# Fitting a minibinder to a HAD-IB family hydrolase

The binder covered a largely hydrophobic, helical surface of a HAD-IB family hydrolase from a Clostridiales bacterium. Leucine, methionine, valine and tryptophan side chains lined this surface, lysines and arginines bordered it, and loops carrying both acidic and basic residues lay alongside. All structures and binding outcomes described here were computed, and none was measured.

Target sequence: MKRKLALFDFDDTMIKGDSIATLVRQFVKQGHMSLPYLMKTLWATLQWKRGKVPVEVAKSMSLSPLNKMGQEQVEQYCKAFVKDHLVPNLYQDAVDKMKAHHEAGDLVLLVSASPYVYLQHLKDALPVDDILATQSNQAHLVTLNVVREDKNRQIKAWLNARGIEADWEASSAYGDSANDLPMLGMVGKPHLVNPKPKTRELGKGIPVLHWK

Starting binder sequence: KKKFTKESAEKFAREILKKVGFDDDDDDDDDLFSFVLLALEVFEERGEEDLFEEFYEKVEKDV

Predicted structure:
Amino acid sequence: MKRKLALFDFDDTMIKGDSIATLVRQFVKQGHMSLPYLMKTLWATLQWKRGKVPVEVAKSMSLSPLNKMGQEQVEQYCKAFVKDHLVPNLYQDAVDKMKAHHEAGDLVLLVSASPYVYLQHLKDALPVDDILATQSNQAHLVTLNVVREDKNRQIKAWLNARGIEADWEASSAYGDSANDLPMLGMVGKPHLVNPKPKTRELGKGIPVLHWK
Amino acid sequence: KKKFTKESAEKFAREILKKVGFDDDDDDDDDLFSFVLLALEVFEERGEEDLFEEFYEKVEKDV
Repeated sequence: MKRKLALFDFDDTMIKGDSIATLVRQFVKQGHMSLPYLMKTLWATLQWKRGKVPVEVAKSMSLSPLNKMGQEQVEQYCKAFVKDHLVPNLYQDAVDKMKAHHEAGDLVLLVSASPYVYLQHLKDALPVDDILATQSNQAHLVTLNVVREDKNRQIKAWLNARGIEADWEASSAYGDSANDLPMLGMVGKPHLVNPKPKTRELGKGIPVLHWK
Repeated sequence: KKKFTKESAEKFAREILKKVGFDDDDDDDDDLFSFVLLALEVFEERGEEDLFEEFYEKVEKDV
């Protein structure tokens, strides 16, 4: 039996801003990341933009303070981070839309380039059926970066592993950026949320929502 | 010593990103700008002018 999906990007779609940048700010503020290391992380991020460093390296450096914590401490830290710094900043319009899909019986998925290690704890606050996000190992090194067409592959793999057949034409998707265009192209009811002019042009014809 | 304030941090972030091919309309580049600006503001708030100078010189040599 076919299921309707509701696919949501997280950063700049469900929430204003970039959650991994917010995490790094908290690491520095709390003394978990030194300023010299912040500079190294920044350098790696710039080198990623210049094509000299893989994005996995830069993201792994952003997560590295977690390596000095035990597994239970990482869980507690990430739960607190989500509760204190992500949940209060969720767009109410986004939460309402997600709840409407949930109440309609749609399968609700967050599909995000942000790290699963903290993002998974949004299940405590949002009616999501699952979260498909950038993966890391126990050393907090990024092993799978979930962007662009990788989002599509992860969604299909998730469905296949569960024996679920999607009603793509009746399914909905929400994203804000060019990274989301492949995911938006999977469904019959795509939406651009608060898109920038270039993304609006690239996604010409896709309905635009203004969430706050 | 270089004069580094919050207002100059935003200017320096834009200069750095322009040197590495920043696109104002690219969402990935906007996230990068926010991250660079965050880092520079932290350096300013903590008075770490030597680290800022080291970073800026590193960028200038690389481009």

The binder had 63 residues and three helices, with an aspartate-rich stretch running into the second helix. Each variant was compared with the parent sequence, meaning the best design up to that point.

## The second helix and its flanking contacts

The first variant combined Asp25 to Glu, Phe35 to Leu and Lys58 to Glu, and the model estimated that it diminished binding. In the parent sequence, binder Phe35 nestled among target Ala21, Val24, Thr41, Leu42 and Thr45, while binder Asp25 touched target Lys198 and binder Lys58 lay against target Trp43. The variant could not be placed reliably on the target. A leucine may have underfilled the space around the phenyl ring, but the three substitutions could not be judged separately.

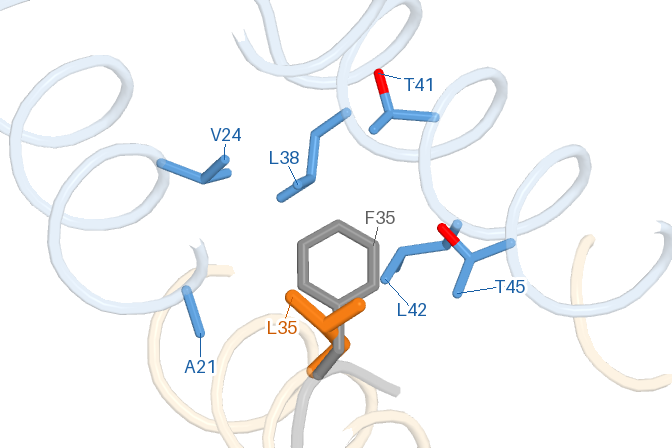
Binder Phe35 to Leu near target Ala21, Val24, Leu42 and Thr45, with the old side chain in gray, the new one in orange and target residues in blue. In every panel, a dashed line is a polar contact in that particular model; the text follows the consensus of the predictions, so the two can differ.

The Leu32 to Ile variant was predicted to bind about as strongly as the parent sequence. Both side chains touched target Thr45 and Lys49, but isoleucine traded target Leu46 for Trp48. Elsewhere, binder Glu45 gained a salt bridge to target Arg25, and binder Asp62 lost a backbone hydrogen bond with target Arg50. The site apparently accepted either hydrophobic shape, and Leu32 was retained.

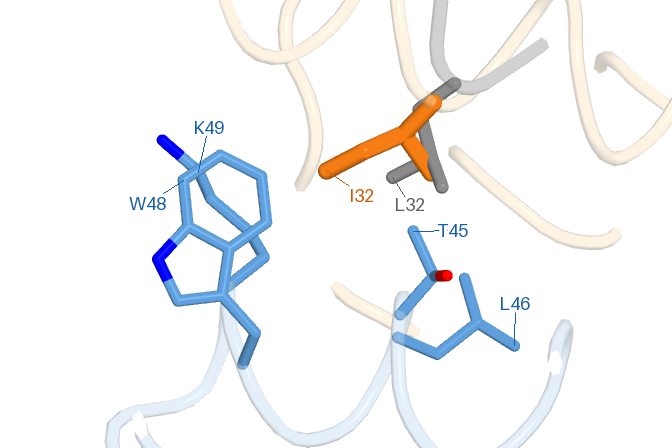
Binder Leu32 to Ile beside target Thr45, Leu46, Trp48 and Lys49.

For Val36 to Ala, the modeled complex suggested looser binding. The binder's valine had rested on target Leu42, and with alanine the model found no dependable arrangement of the two proteins. A lone methyl group was probably too short to maintain that contact, so the substitution was dropped.

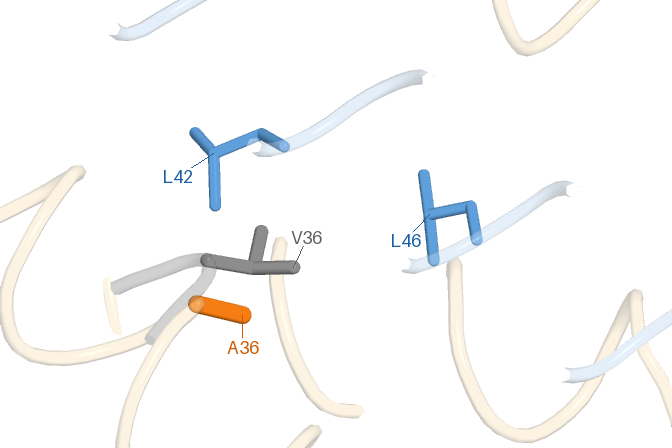
Binder Val36 to Ala near target Leu42 and Leu46.

Model output for Val36 to Thr indicated improved binding. Threonine, which has nearly the same branched shape as valine, kept the contact with target Leu42. Binder Val63 came to touch target Arg50, while binder Asp25 left target Lys198 and binder Asp62 lost its salt bridges to target Arg50 and Lys52. Together with the alanine result, this suggested that position 36 needed some bulk but could accept a hydroxyl group, although the contacts did not explain the gain. This variant became the parent sequence.

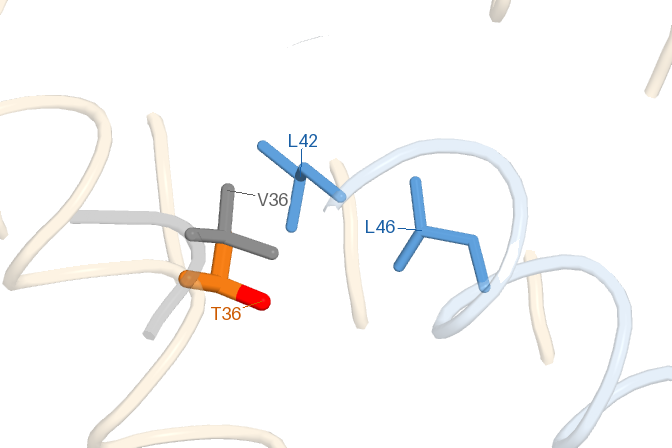
Binder Val36 to Thr near target Leu42 and Leu46.

## The turn beside target Leu35

The model estimated that Arg46 to Leu greatly diminished binding. At the end of the binder's second helix, the arginine had leaned on target Leu35 and formed a hydrogen bond with the backbone of target Val28. The variant had no trustworthy docked structure and was discarded. Leucine can offer a hydrophobic contact, but it lacks arginine's reach and hydrogen-bonding tip, which may have accounted for the loss.

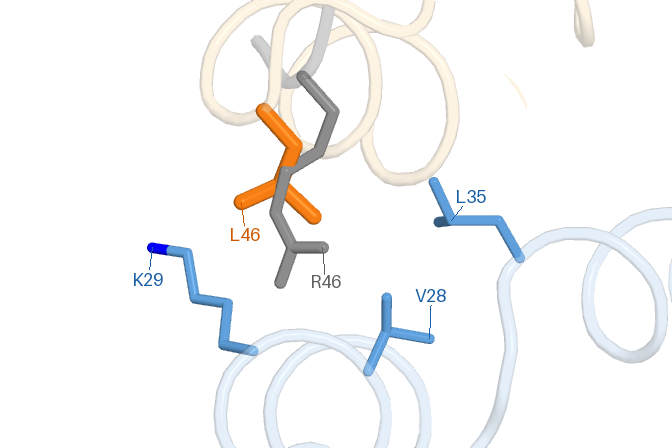
Binder Arg46 to Leu near target Val28, Lys29 and Leu35.

The Glu48 to Gln variant appeared, in the prediction, to bind far less strongly than the parent sequence. Binder Glu48 sat in the loop after the second helix and touched target Leu35, whereas the variant's placement was uncertain. Glutamine is almost the same size, so that contact did not explain the result. The charge may have helped to organize the binder's own turn, and the glutamate stayed.

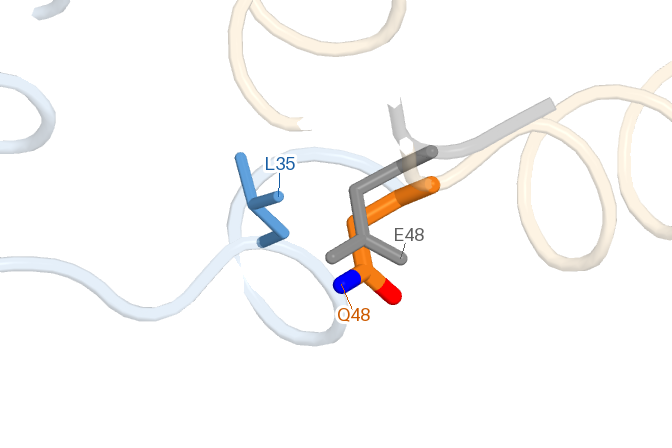
Binder Glu48 to Gln beside target Leu35.

## The acidic loop and the end of the first helix

With Asp26 to Thr, the modeled complex pointed to looser binding. The aspartate, in the binder's acidic loop, had formed a salt bridge with target Lys198, but threonine made no consistent contact with the target. Binder Asp29 also lost its bridge to target Lys49, and binder Val63 left target Arg50, although binder Asp62 recovered its bridges to target Arg50 and Lys52. Removing a negative charge beside a lysine plausibly contributed to the decline, and Asp26 was kept.

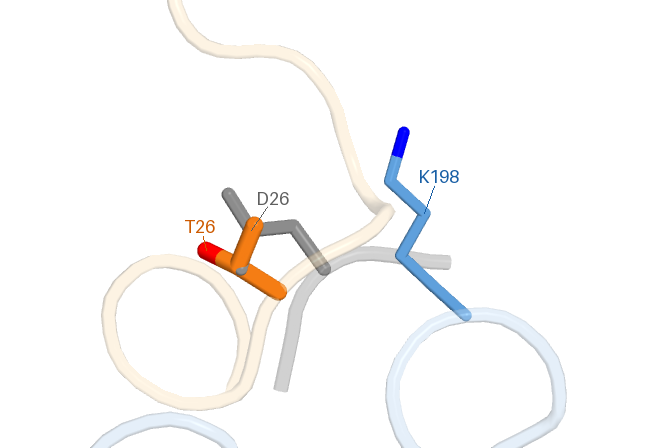
Binder Asp26 to Thr near target Lys198.

For Val20 to Gln, the model reported severely impaired binding. At the end of the binder's first helix, the valine had fitted against target Leu46, Lys49 and Arg50, and the variant could not be docked with any certainty. Lysine and arginine have long hydrocarbon stems beneath their charged tips, so a polar amide may have been a poor partner for this patch. The substitution was not retained.

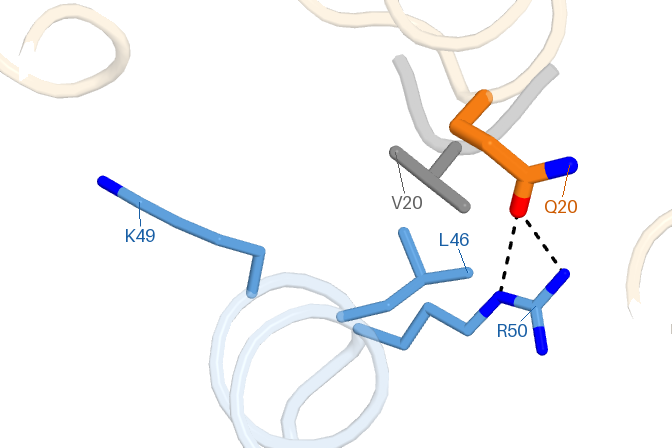
Binder Val20 to Gln near target Leu46, Lys49 and Arg50.

Another variant combined Asp26 to Glu, Glu45 to Asp and Lys58 to Tyr, which the model estimated to diminish binding sharply. In the parent sequence, binder Asp26 and Glu45 formed salt bridges with target Lys198 and Arg25, respectively, and binder Lys58 touched target Trp43. No reliable complex emerged, and the set was dropped. The acidic swaps preserved charge but altered reach, while tyrosine added a rigid ring. Any of these could have been responsible.

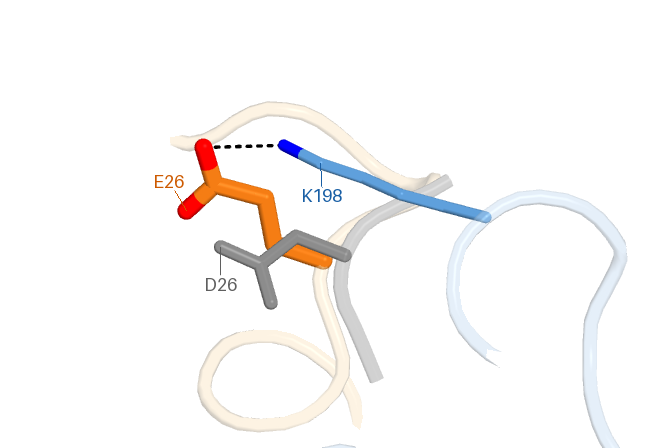
Binder Asp26 to Glu near target Lys198.

The Val20 to Leu variant was predicted to bind more strongly than the parent sequence. Leucine kept the contacts with target Leu46 and Arg50, gave up Lys49, and added a backbone hydrogen bond with Arg50. Binder Phe22 settled against target Lys49 and Arg50, and binder Asp62 regained a salt bridge to Arg50, while some other contacts faded, including the bridge from binder Asp29 to target Lys49. Given the glutamine result, this patch seemed to favor a longer side chain provided it was nonpolar. Leu20 was carried forward.

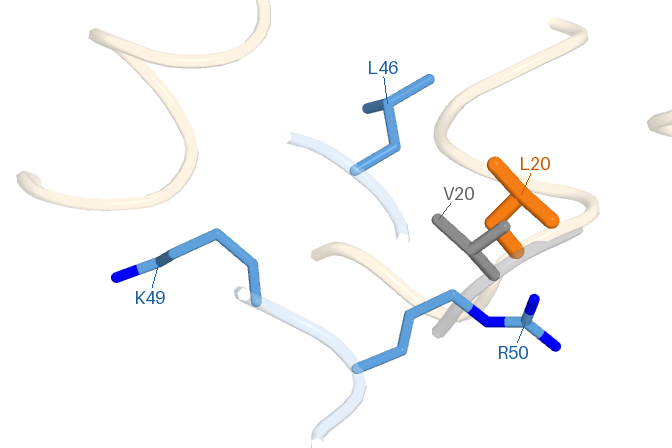
Binder Val20 to Leu near target Leu46, Lys49 and Arg50.

## The tip of the third helix

For Asp62 to Ala, the modeled complex suggested much looser binding. The binder's aspartate had touched target Trp43 and formed salt bridges with target Arg50 and Lys52. Alanine removed both the charge and most of the side chain, and the model could no longer settle on a binding position. Either loss might have mattered, and the variant was set aside.

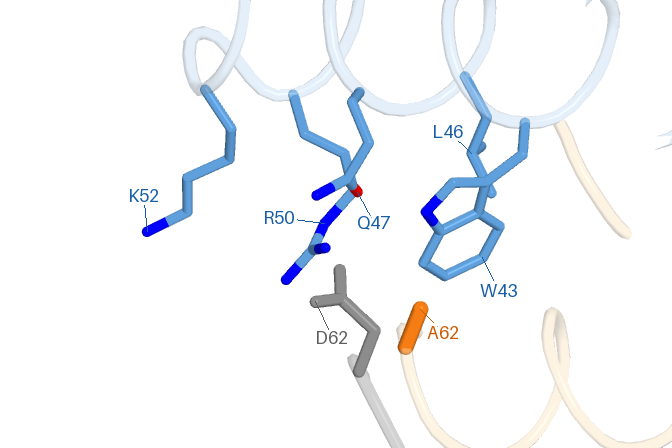
Binder Asp62 to Ala near target Trp43, Arg50 and Lys52.

Model output for Asp62 to Gln showed heavily impaired binding as well. Glutamine could still form hydrogen bonds, but it carried no charge to pair with target Arg50 and Lys52, and the complex was again poorly defined. Both results fitted a preference for a short acidic residue, so Asp62 stayed. The salt bridges were probably not the whole explanation, since the earlier threonine substitution at position 36 had improved the prediction while losing them.

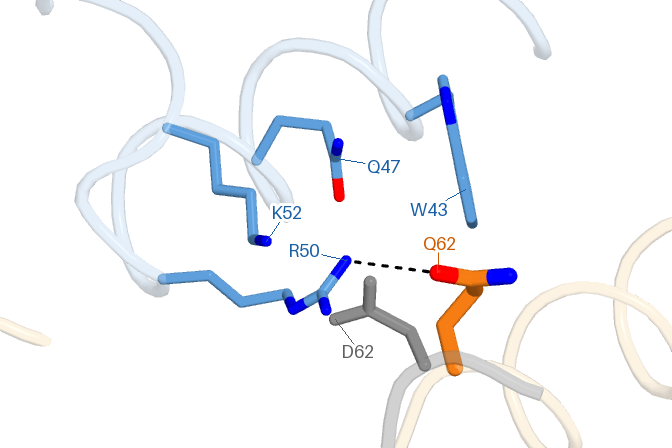
Binder Asp62 to Gln near target Trp43, Gln47, Arg50 and Lys52.

## The surface from target Arg25 to Trp43

The model estimated that Leu38 to Phe greatly boosted binding. In the second helix, the binder's leucine had touched target Arg25, and phenylalanine extended this contact to target Val28. Binder Phe35 also reached target Leu38, and binder Asp28 and Asp31 came against target Lys49 and Asp18, respectively. The broad ring probably covered the arginine stem and the valine more fully. The gain came even though binder Asp26 and Asp28 lost their salt bridges to target Lys198 and Arg148, suggesting that neither bridge was indispensable. This variant became the parent sequence.

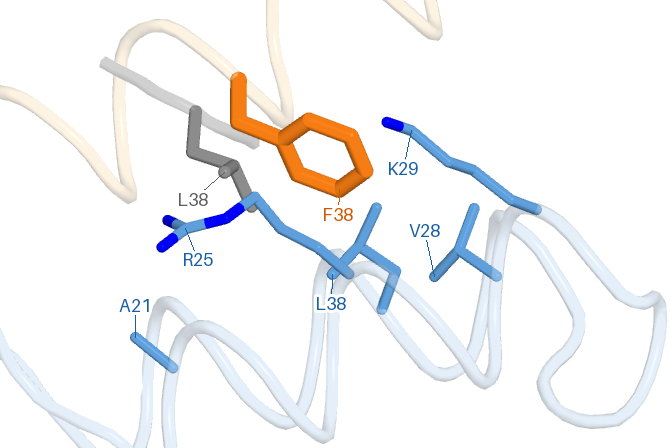
Binder Leu38 to Phe near target Ala21, Arg25, Val28 and Leu38.

A variant combining Val42 to Thr, Phe43 to Trp and Lys58 to Met was predicted to bind more strongly than the parent sequence. Binder Thr42 touched target Leu35, as valine had. Binder Trp43 kept the phenylalanine's contacts with target Leu35 and Met39 and added a hydrogen bond to the Leu35 backbone, which its indole nitrogen made possible. Binder Met58 remained against target Trp43 and also reached Met39, as suited a flexible, nonpolar chain. In the acidic loop, binder Asp26 regained its bridge to target Lys198, and binder Asp27 moved away from the like charge of target Asp176. All three substitutions were carried forward, though none could be credited individually.

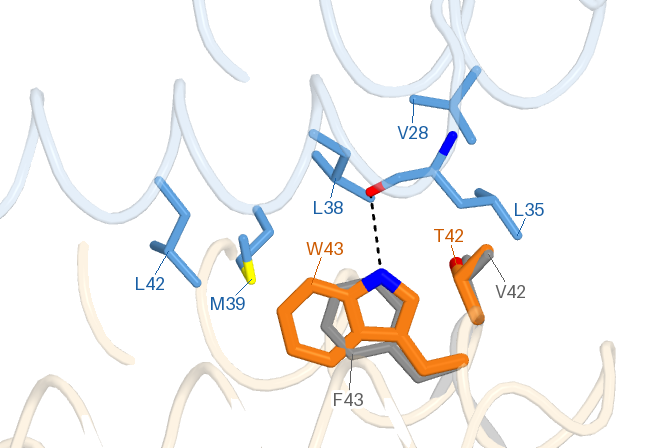
Binder Phe43 to Trp and Val42 to Thr near target Val28, Leu35, Leu38 and Met39.

With Ala39 to Ser, the modeled complex suggested essentially unchanged binding. Serine touched target Leu38 just as alanine had, and binder Asp24 gained a backbone hydrogen bond with target Lys196. The site seemed to tolerate either small side chain, and Ala39 was retained.

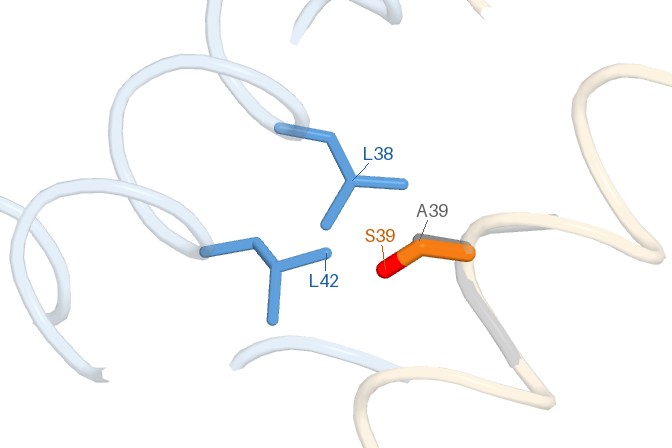
Binder Ala39 to Ser near target Leu38 and Leu42.

## The whole interface

The best design carried Val20 to Leu, Val36 to Thr, Leu38 to Phe, Val42 to Thr, Phe43 to Trp and Lys58 to Met. It was predicted to bind far better than the starting design, and its interface was modeled with confidence.

Final binder sequence: KKKFTKESAEKFAREILKKLGFDDDDDDDDDLFSFTLFALETWEERGEEDLFEEFYEMVEKDV

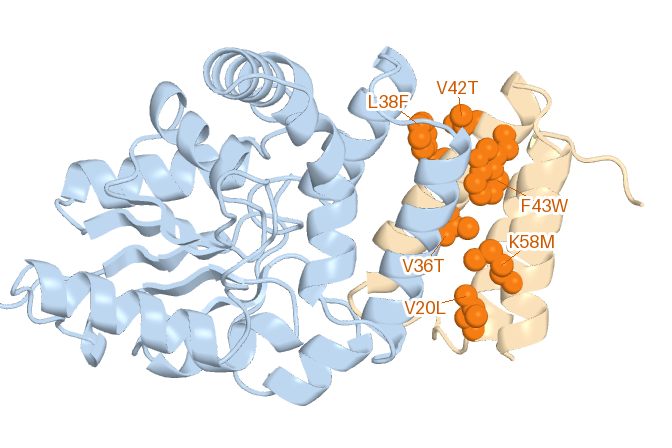
The final complex, with the target in pale blue, the binder in pale orange and the side chains that differ from the start as orange spheres.

The predictions favored broad nonpolar coverage of the target's helices. The clearest preferences were for phenylalanine at binder position 38, against target Arg25 and Val28, and leucine at position 20, against target Leu46 and Arg50. Binder Phe35 and Phe55 filled out the center, with Thr36 resting on target Leu42. Binder Thr42, Trp43 and Met58 were favored as a set along target Leu35, Met39 and Trp43. Position 32 accepted leucine or isoleucine, and position 39 alanine or serine.

Around the rim, the predictions favored keeping binder Asp62 beside target Arg50 and Lys52, Asp26 near target Lys198, and Arg46 and Glu48 by target Leu35. They argued against putting a polar amide at position 20, shrinking position 36 to alanine, or removing the charges from these rim positions, even with a replacement as similar in shape as glutamine is to glutamate.